User: My target is kinesin light chain from Agaricineae, possibly a single domain of it: MTPSVVDGLALVYFEHGRWKEAEALQVVVVEKRKQLLGDDHPDTLKSMGNLANTYSDQGKSKEAEALQVVVVEKRKQLLGDDHPDTLKSMDNLAVAYSKQRRWKEAEALQVVVVEKTKQLLGDDHPDTLKSMGNLAITYSNQGKWKEAEALQVVVVEKMKQAAR
My starting design is a 66-residue minibinder: MVKFSKEEINEILFMLARVPILLYKKRKDDDEDSEKYKKRFKEVEELFTDEEFQKFFKRVYDEIFN

Folding the sequences together gives this model.
Amino acid sequence: MTPSVVDGLALVYFEHGRWKEAEALQVVVVEKRKQLLGDDHPDTLKSMGNLANTYSDQGKSKEAEALQVVVVEKRKQLLGDDHPDTLKSMDNLAVAYSKQRRWKEAEALQVVVVEKTKQLLGDDHPDTLKSMGNLAITYSNQGKWKEAEALQVVVVEKMKQAAR
Amino acid sequence: MVKFSKEEINEILFMLARVPILLYKKRKDDDEDSEKYKKRFKEVEELFTDEEFQKFFKRVYDEIFN
């Protein structure tokens, strides 16, 4: 199987909560892509991010953080601070912090991601709304209910408009 | 004009459903806030079009708020 087909199967396992099976496939994909494409190739970084998300859902939050820090730094170097893929990896790093109950560190990243995603993609873009949802969850976990509600009201209204 | 994939819609709705649950757990002793968070959860539940997700979130509502 090609790395792309194996990566697709791993995503199916991931979406069904079969994280150990996803991890086993994703480790192979990461290693093969490093060998074939190099450590800095966008596809290598994408598979590292996928593996990090699988680690995060298994409760291996420090392993997830370690991989996501590398992905964020490499994407900043290769694509720039404002690139959508850089911002997505920053959001994923924030998730790793949230899983470790490091709410303030997650919030610091997520505030930046929301602001830059709005500027780049617009207030109605799915990626903007996802970043706002993640920040609302982080505010909720901190007990910042007014901030969480303000974000949720906006995103719910946008989702109602999208459904029509 | 921005279009949402079915997967993007579901992902955002799953995130939105978590907010009222988390806030309810932290503020459930306040009757006015409890009814507000129940209502906000129902708003999100009604946006799902997938029958299996609707059934899942109906069970979640009964477990959390009832």
């Amino acid at each position: 199987m090609t790395p792309s087909v194996v990566d697709g199967l791993a995503l199916v396992y991931f979406e069904h909560g079969r994280w150990k099976e996803a991890e086993a496939l994703q480790v192979v994909v990461v290693e093969k892509r490093k060998q074939l494409l190099g450590d800095d190739h966008p596809d290598t970084l994408k598979s590292m991010g996928n593996l990090a998300n699988t680690y995060s859902d298994q409760g291996k939050s420090k392993e997830a953080e370690a991989l996501q820090v590398v992905v964020v730094e490499k994407r900043k170097q290769l694509l720039g601070d404002d690139h959508p893929d850089t911002l997505k990896s920053m959001d994923n790093l924030a998730v790793a912090y949230s899983k470790q109950r490091r709410w303030k560190e997650a919030e610091a990243l997520q505030v930046v991601v929301v602001e830059k995603t709005k500027q780049l993609l617009g207030d109605d873009h799915p990626d903007t709304l996802k970043s706002m949802g993640n920040l609302a969850i982080t505010y909720s976990n901190q007990g910042k209910w007014k901030e969480a509600e303000a974000l949720q009201v906006v995103v719910v209204e946008k989702m109602k408009q999208a459904a029509r | 004009m921005v279009k949402f994939s079915k997967e993007e819609i579901n992902e955002i709705l799953f995130m939105l459903a978590r907010v009222p649950i988390l806030l309810y757990k932290k503020r459930k002793d306040d009757d006015e806030d409890s009814e507000k968070y129940k209502k906000r959860f129902k708003e999100v539940e009604e946006l799902f079009t997938d029958e299996e997700f609707q059934k899942f979130f109906k069970r979640v509502y009964d477990e959390i708020f009832n």
How does it sit on the target?

Reply: The structures and binding effects here are computed estimates that only experiments could confirm. The binder's first helix lies along a helical face of the target. At one end, binder Phe4, Ile9, Ile12 and Leu13 cover a patch around target Pro126, Leu129 and Met159. Binder Met15, Leu16 and Val19 occupy the middle, and binder Leu22 and Leu23 reach the area of target Ser140 and Trp145. The second helix meets target Glu149 and Lys160.

User: Should I prioritize a mutant with V2I, E8D and I21F when choosing which binders to make?

Reply: No, deprioritize it; predicted binding falls sharply. Binder Val2 and Glu8 normally rest on target Pro126, while binder Ile21 has no lasting contact. The mutant cannot be placed reliably, so no single mutation can be blamed. The starting sequence remains the working design.

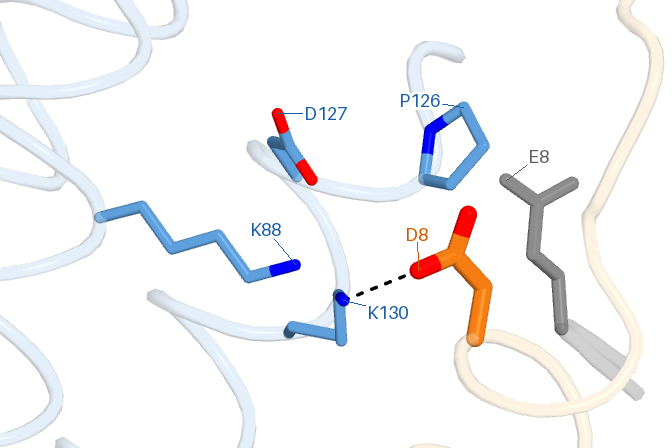
E8D is shown near target Lys88, Pro126, Asp127 and Lys130, with the old side chain gray, the new one orange and target residues blue. The close-ups each come from a single predicted structure, whose polar contacts are dashed; the text goes by what most predictions agree on, which may be fewer bonds.

User: Does K3L favor binding or disfavor it?

Reply: Neither, it seems from the prediction. Lysine and leucine alike only graze target Pro126 from this loop position, which may be why the swap matters little. Binder Glu8 slips off target Lys130, and the mutation is not kept.

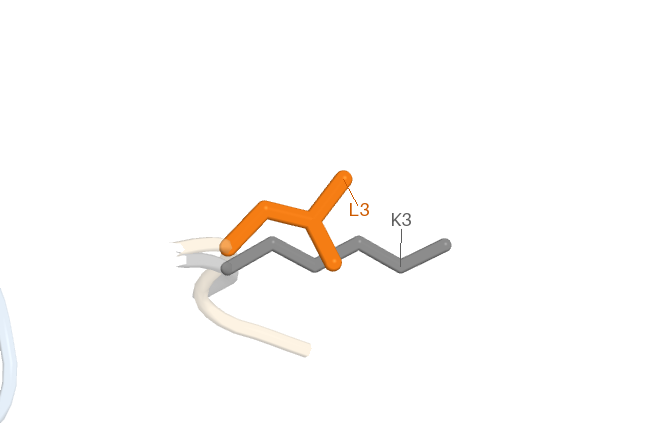
K3L is shown, with no target residue near enough to draw.

User: True or false: relative to the working design, F4I, L16Y and R27V would favor binding.

Reply: False; they are predicted to disfavor it strongly. Binder Phe4 and Arg27 hold opposite ends of the interface, and Leu16 fits between them against target Gln152, Val155 and Val156. Tyrosine might crowd that central spot, but there is no dependable bound structure to show it.

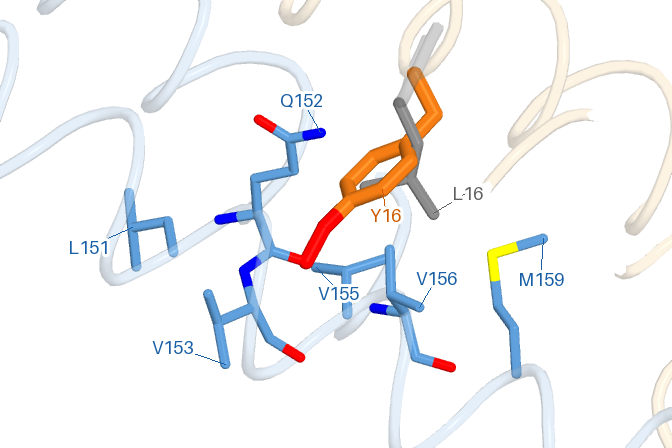
L16Y is shown among target Gln152, Val155, Val156 and Met159.

User: Does I12L strengthen binding to the target?

Reply: No, predicted binding gets weaker. Binder Ile12, in the first helix, lies against target Lys130 and Met159, and with leucine the binder's placement becomes uncertain. The two side chains are the same size, so the fit probably depends on where they branch.

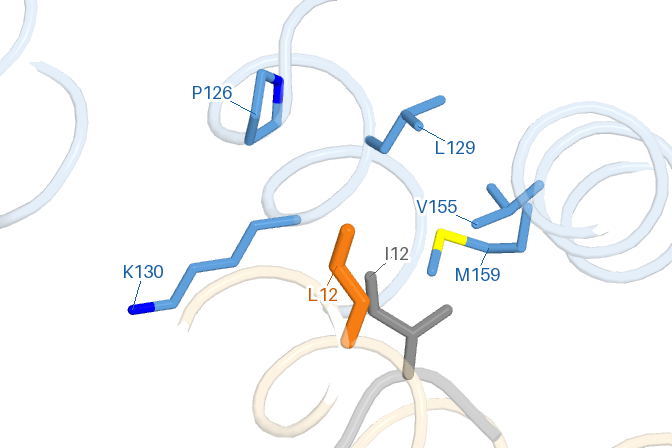
I12L is shown beside target Leu129, Lys130 and Met159.

User: Would M15R tighten or loosen the grip on the target?

Reply: Tighten it, by prediction. Arginine keeps methionine's packing on target Lys130, Gly133, Asn134 and Ile137 and adds a hydrogen bond to Asn134. That bond plausibly outweighs having a positive charge near the lysine. Binder Ile12 also reaches target Leu129, and M15R joins the working design.

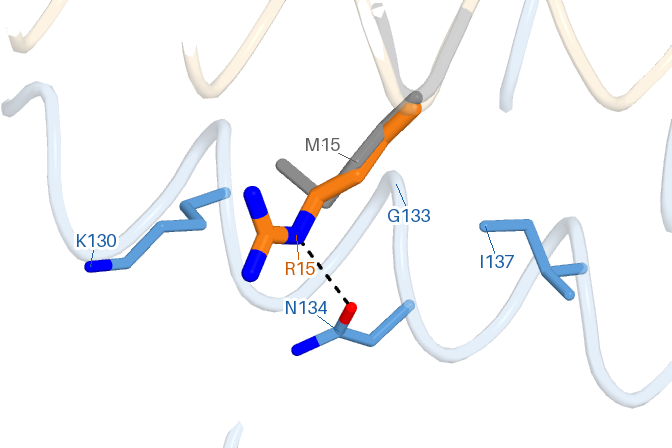
M15R is shown against target Lys130, Gly133, Asn134 and Ile137.

User: Should I prioritize F4M, E8N, R15H and V19T together?

Reply: No; expected binding drops steeply, and no clear bound arrangement emerges. Binder Phe4 and Glu8 ordinarily touch target Pro126. Histidine may be too short to bond with target Asn134, and threonine brings a hydroxyl where valine meets target Ala136 and Ile137, but these effects cannot be separated.

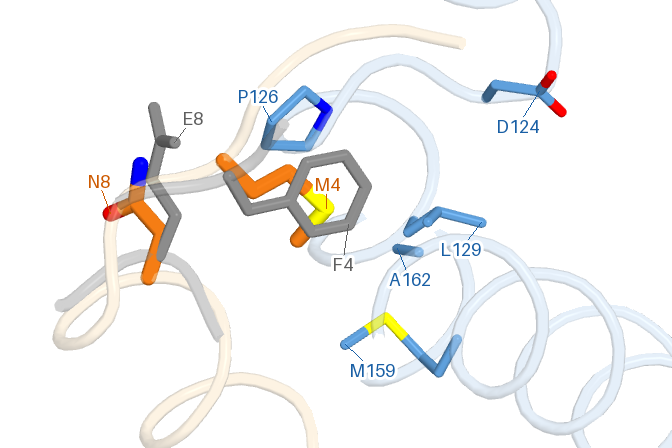
F4M and E8N are shown near target Pro126, Leu129, Met159 and Ala162.

User: Do R15S, P20Y and L23N favor binding or disfavor it?

Reply: They disfavor it heavily in the prediction, leaving the binder without a settled position. Serine probably cannot match arginine's reach to target Asn134, and asparagine is a polar substitute for leucine against target Trp145. Tyrosine also adds bulk where proline just brushes target Gln152.

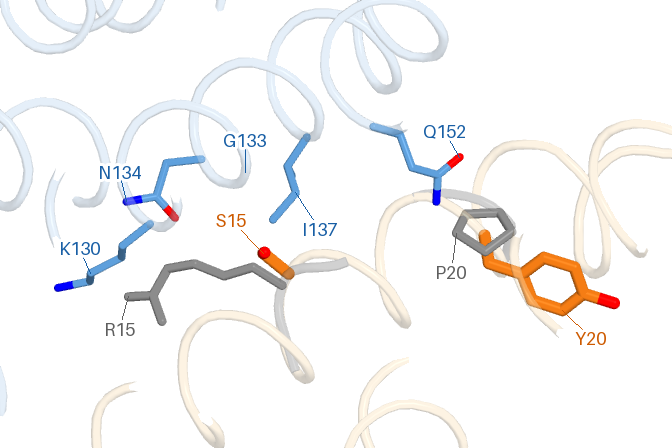
R15S and P20Y are shown with target Lys130, Asn134, Ile137 and Gln152.

User: True or false: R15K, L23M and E43W would improve on the working design.

Reply: False; computed binding is much weaker. E43W removes the second helix's salt bridge to target Lys160, while the other mutations alter the side chains meeting target Asn134 and Trp145. The new contacts are too uncertain to say which matters most.

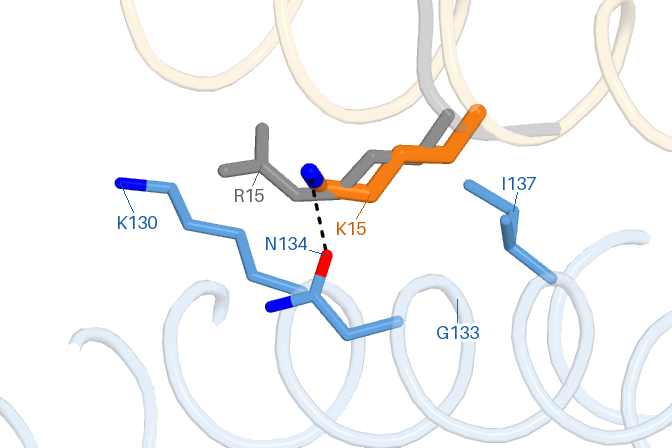
R15K is shown beside target Lys130, Gly133, Asn134 and Ile137.

User: Do R18A, V19A, L23S and K26Q strengthen binding?

Reply: No, predicted binding gets far weaker. The original side chains cover a strip including target Ala136, Ile137, Ser140, Asn141 and Trp145. Shortening them all probably removes much of the first helix's packing, though the mutant yields no trustworthy complex.

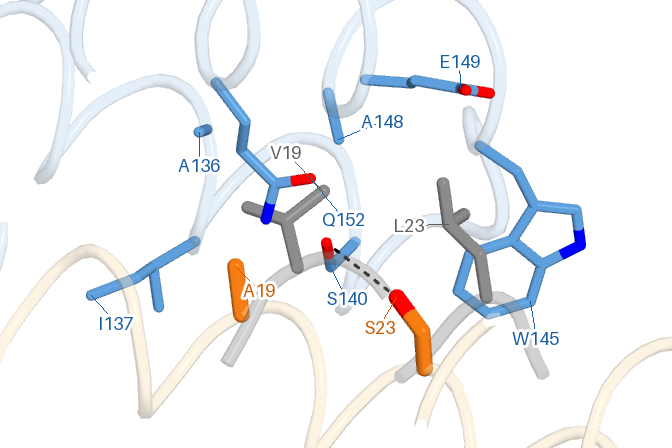
V19A and L23S are shown facing target Ala136, Ile137, Ser140 and Trp145.

User: Would I9V, L22F, R27I and R40E tighten or loosen the grip?

Reply: Loosen it greatly, as modelled. Binder Ile9, Leu22 and Arg27 normally lean on target Met159, Ser140 and Trp145, respectively, and R40E reverses a charge at the interface's edge. With the mutant's position unresolved, the contacts do not identify a cause.

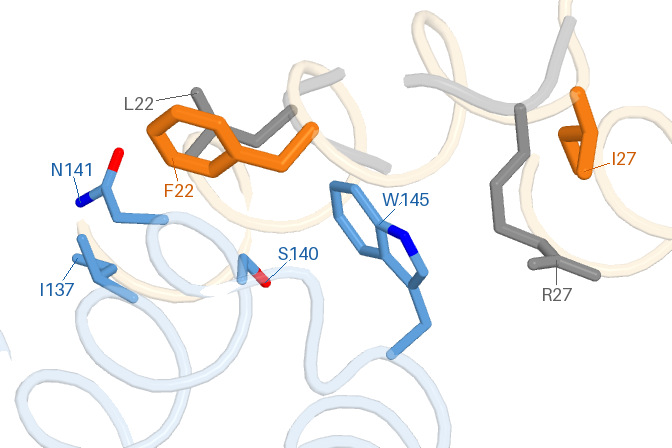
L22F and R27I are shown near target Ile137, Ser140, Asn141 and Trp145.

User: Should I prioritize the mutant with F4M, L13A and L23F?

Reply: No, deprioritize it; predicted binding falls. Binder Met4 keeps most of phenylalanine's contacts but misses target Ala162. Binder Ala13 no longer reaches target Met159, and binder Phe23 keeps target Trp145 but loses Ser140. New packing by binder Lys26 and Leu47 apparently does not compensate.

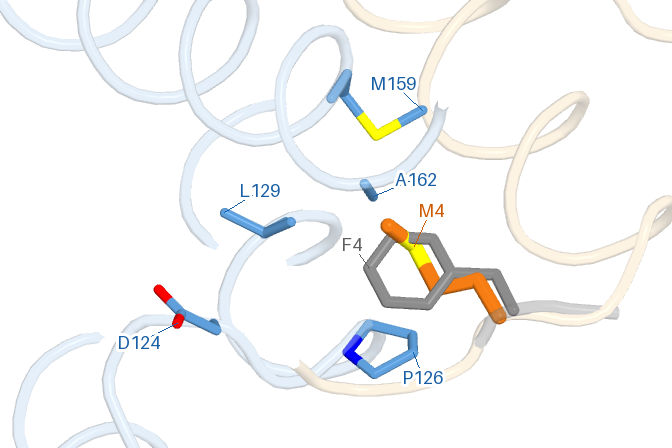
F4M is shown with target Pro126, Leu129, Met159 and Ala162.

User: Does F4M alone favor binding or disfavor it?

Reply: It favors predicted binding and enters the working design. Methionine sits on target Pro126, Leu129 and Met159, giving up Ala162, while binder Val2 gains target Asp124. A flexible side chain may let this loop settle better. The previous mutant's loss therefore points to L13A, L23F or both.

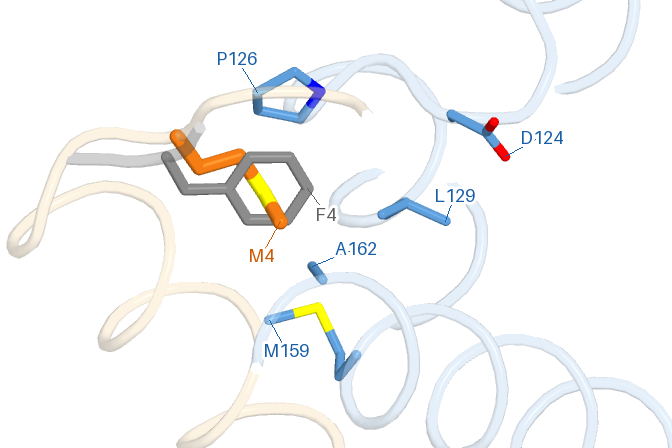
F4M is shown near target Asp124, Pro126, Leu129 and Met159.

User: True or false: adding I9V, I12A, L13A and K36H would favor binding.

Reply: False; a large loss is predicted, with no reliable docking. Binder Ile9, Ile12 and Leu13 surround target Met159, so trimming them together probably hollows out a hydrophobic cluster. K36H also replaces the lysine that pairs with target Glu149.

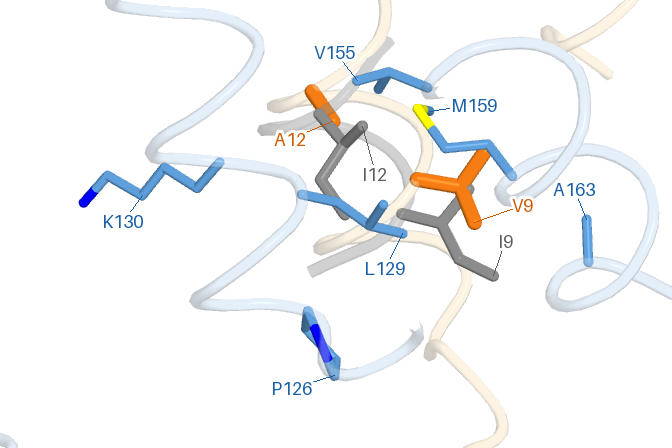
I12A and I9V are shown around target Leu129, Lys130 and Met159.

User: Do I9R, R18Q and F56Y strengthen binding?

Reply: Yes, predicted binding strengthens, and all three are carried forward. Binder Arg9 still lies on target Met159, presumably through its hydrocarbon stem, and binder Gln18 keeps target Ile137. Binder Tyr56, in the third helix, has no regular target contact, like the phenylalanine before it. These contacts do not explain the gain.

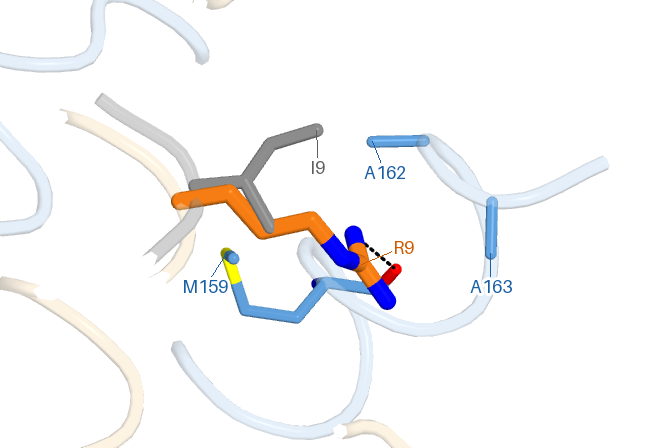
I9R is shown beside target Met159, Ala162 and Ala163.

User: Would R15K, P20S and L22H tighten or loosen the grip?

Reply: Neither, going by the prediction. Binder Lys15 preserves the hydrogen bond to target Asn134, and binder Ser20 adds one to target Gln152. Binder His22 trades packing for hydrogen bonds to target Ser140 and Asn141. However, binder Tyr37 loses target Glu149, perhaps cancelling any benefit. The working design stays as it is.

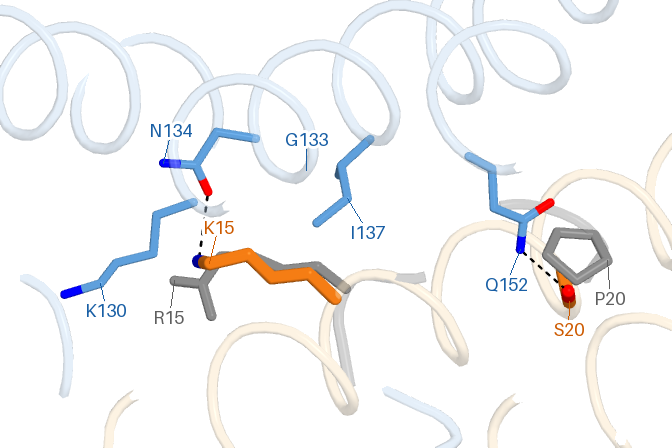
R15K and P20S are shown with target Gly133, Asn134, Ile137 and Gln152.

User: Should I prioritize M1S, E7H, F14A and F57Y together?

Reply: Yes; expected binding rises, and all four join the working design. None of the new side chains contacts the target consistently. E7H removes a negative charge near target Glu15, so reduced repulsion is a possible reason, although that mutation is not tested alone.

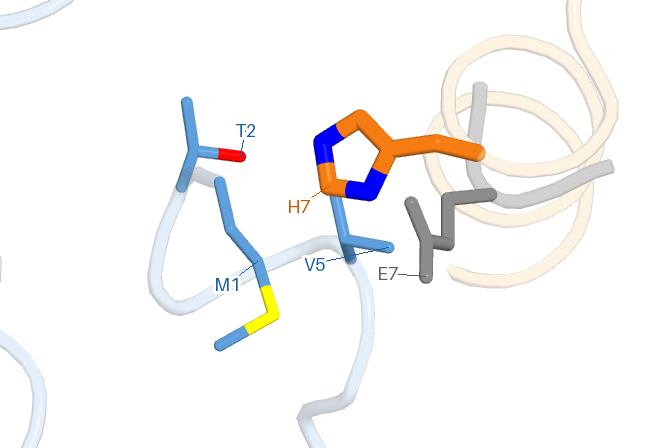
E7H is shown near target Met1, Thr2 and Val5.

User: Do H7Q, E8I, L22Y and K36H favor binding or disfavor it?

Reply: They are predicted to disfavor it. Binder Gln7 stays clear of the target, binder Ile8 only skims target Pro126, and binder Tyr22 adds packing on target Ile137. At target Glu149, binder His36 makes a hydrogen bond in place of a salt bridge, and binder Tyr37 loses its hydrogen bond. That rearrangement may be costly, even though binder Arg40 gains a salt bridge there.

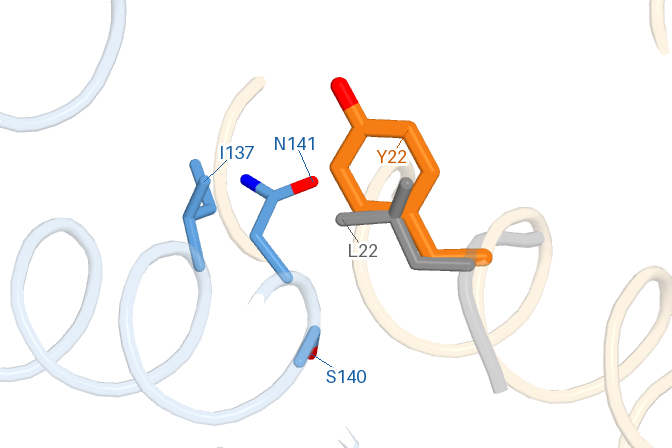
L22Y is shown against target Ile137, Ser140 and Asn141.

User: True or false: H7K, I12V and P20S would favor binding.

Reply: False; modelled binding weakens. Binder Lys7 gains a salt bridge to target Glu15, but the smaller binder Val12 loses target Pro126. Binder Ser20 bonds to target Gln152, while binder Leu16 loses its backbone hydrogen bond to that residue. Binder Leu22 and Leu23 also shed some packing, so the new polar contacts may come with a poorer overall fit.

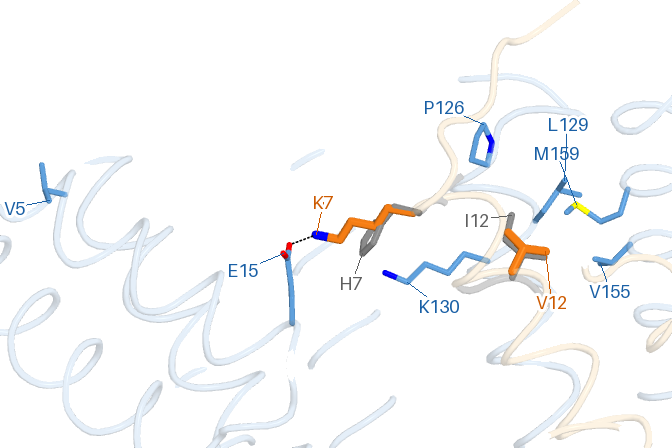
I12V and H7K are shown with target Glu15, Pro126, Leu129, Lys130 and Met159.

User: Which design comes out best overall?

Reply: The one carrying M1S, F4M, E7H, I9R, F14A, M15R, R18Q, F56Y and F57Y, which is predicted to bind far better than the start: SVKMSKHERNEILARLAQVPILLYKKRKDDDEDSEKYKKRFKEVEELFTDEEFQKYYKRVYDEIFN

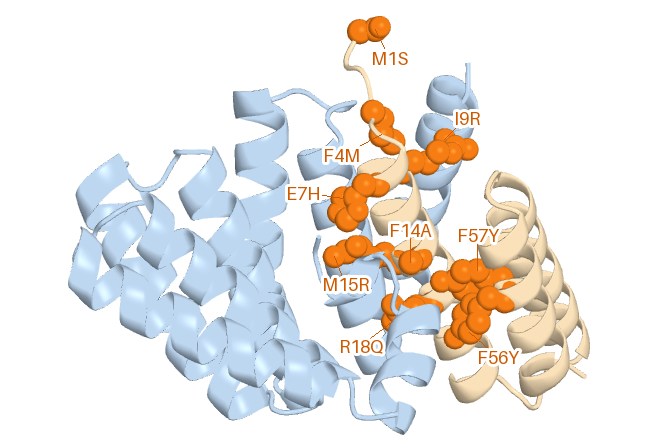
The final complex is shown with the target pale blue, the binder pale orange and the side chains that differ from the start as orange spheres.

User: What does this target want from a binder?

Reply: The predictions favor hydrophobic cover over target Pro126, Leu129 and Met159, supplied by binder Met4, Ile12 and Leu13. Single mutations support methionine over phenylalanine at binder position 4 and isoleucine over leucine at 12, while position 9 accepts arginine. At binder position 15, the preference is for a long side chain that both packs and hydrogen-bonds to target Asn134, with arginine best supported.

Further along, the favored design keeps aliphatic side chains at binder Leu16, Val19, Leu22 and Leu23. Its second helix offers Lys36 and Tyr37 to target Glu149, and binder Glu43 to target Lys160. Support for these comes from modelled contacts and combined mutations, so it is less certain, as is the case for avoiding a negative charge at binder position 7. The predictions argue against shrinking several packing residues at once, or giving up close packing to gain extra polar contacts.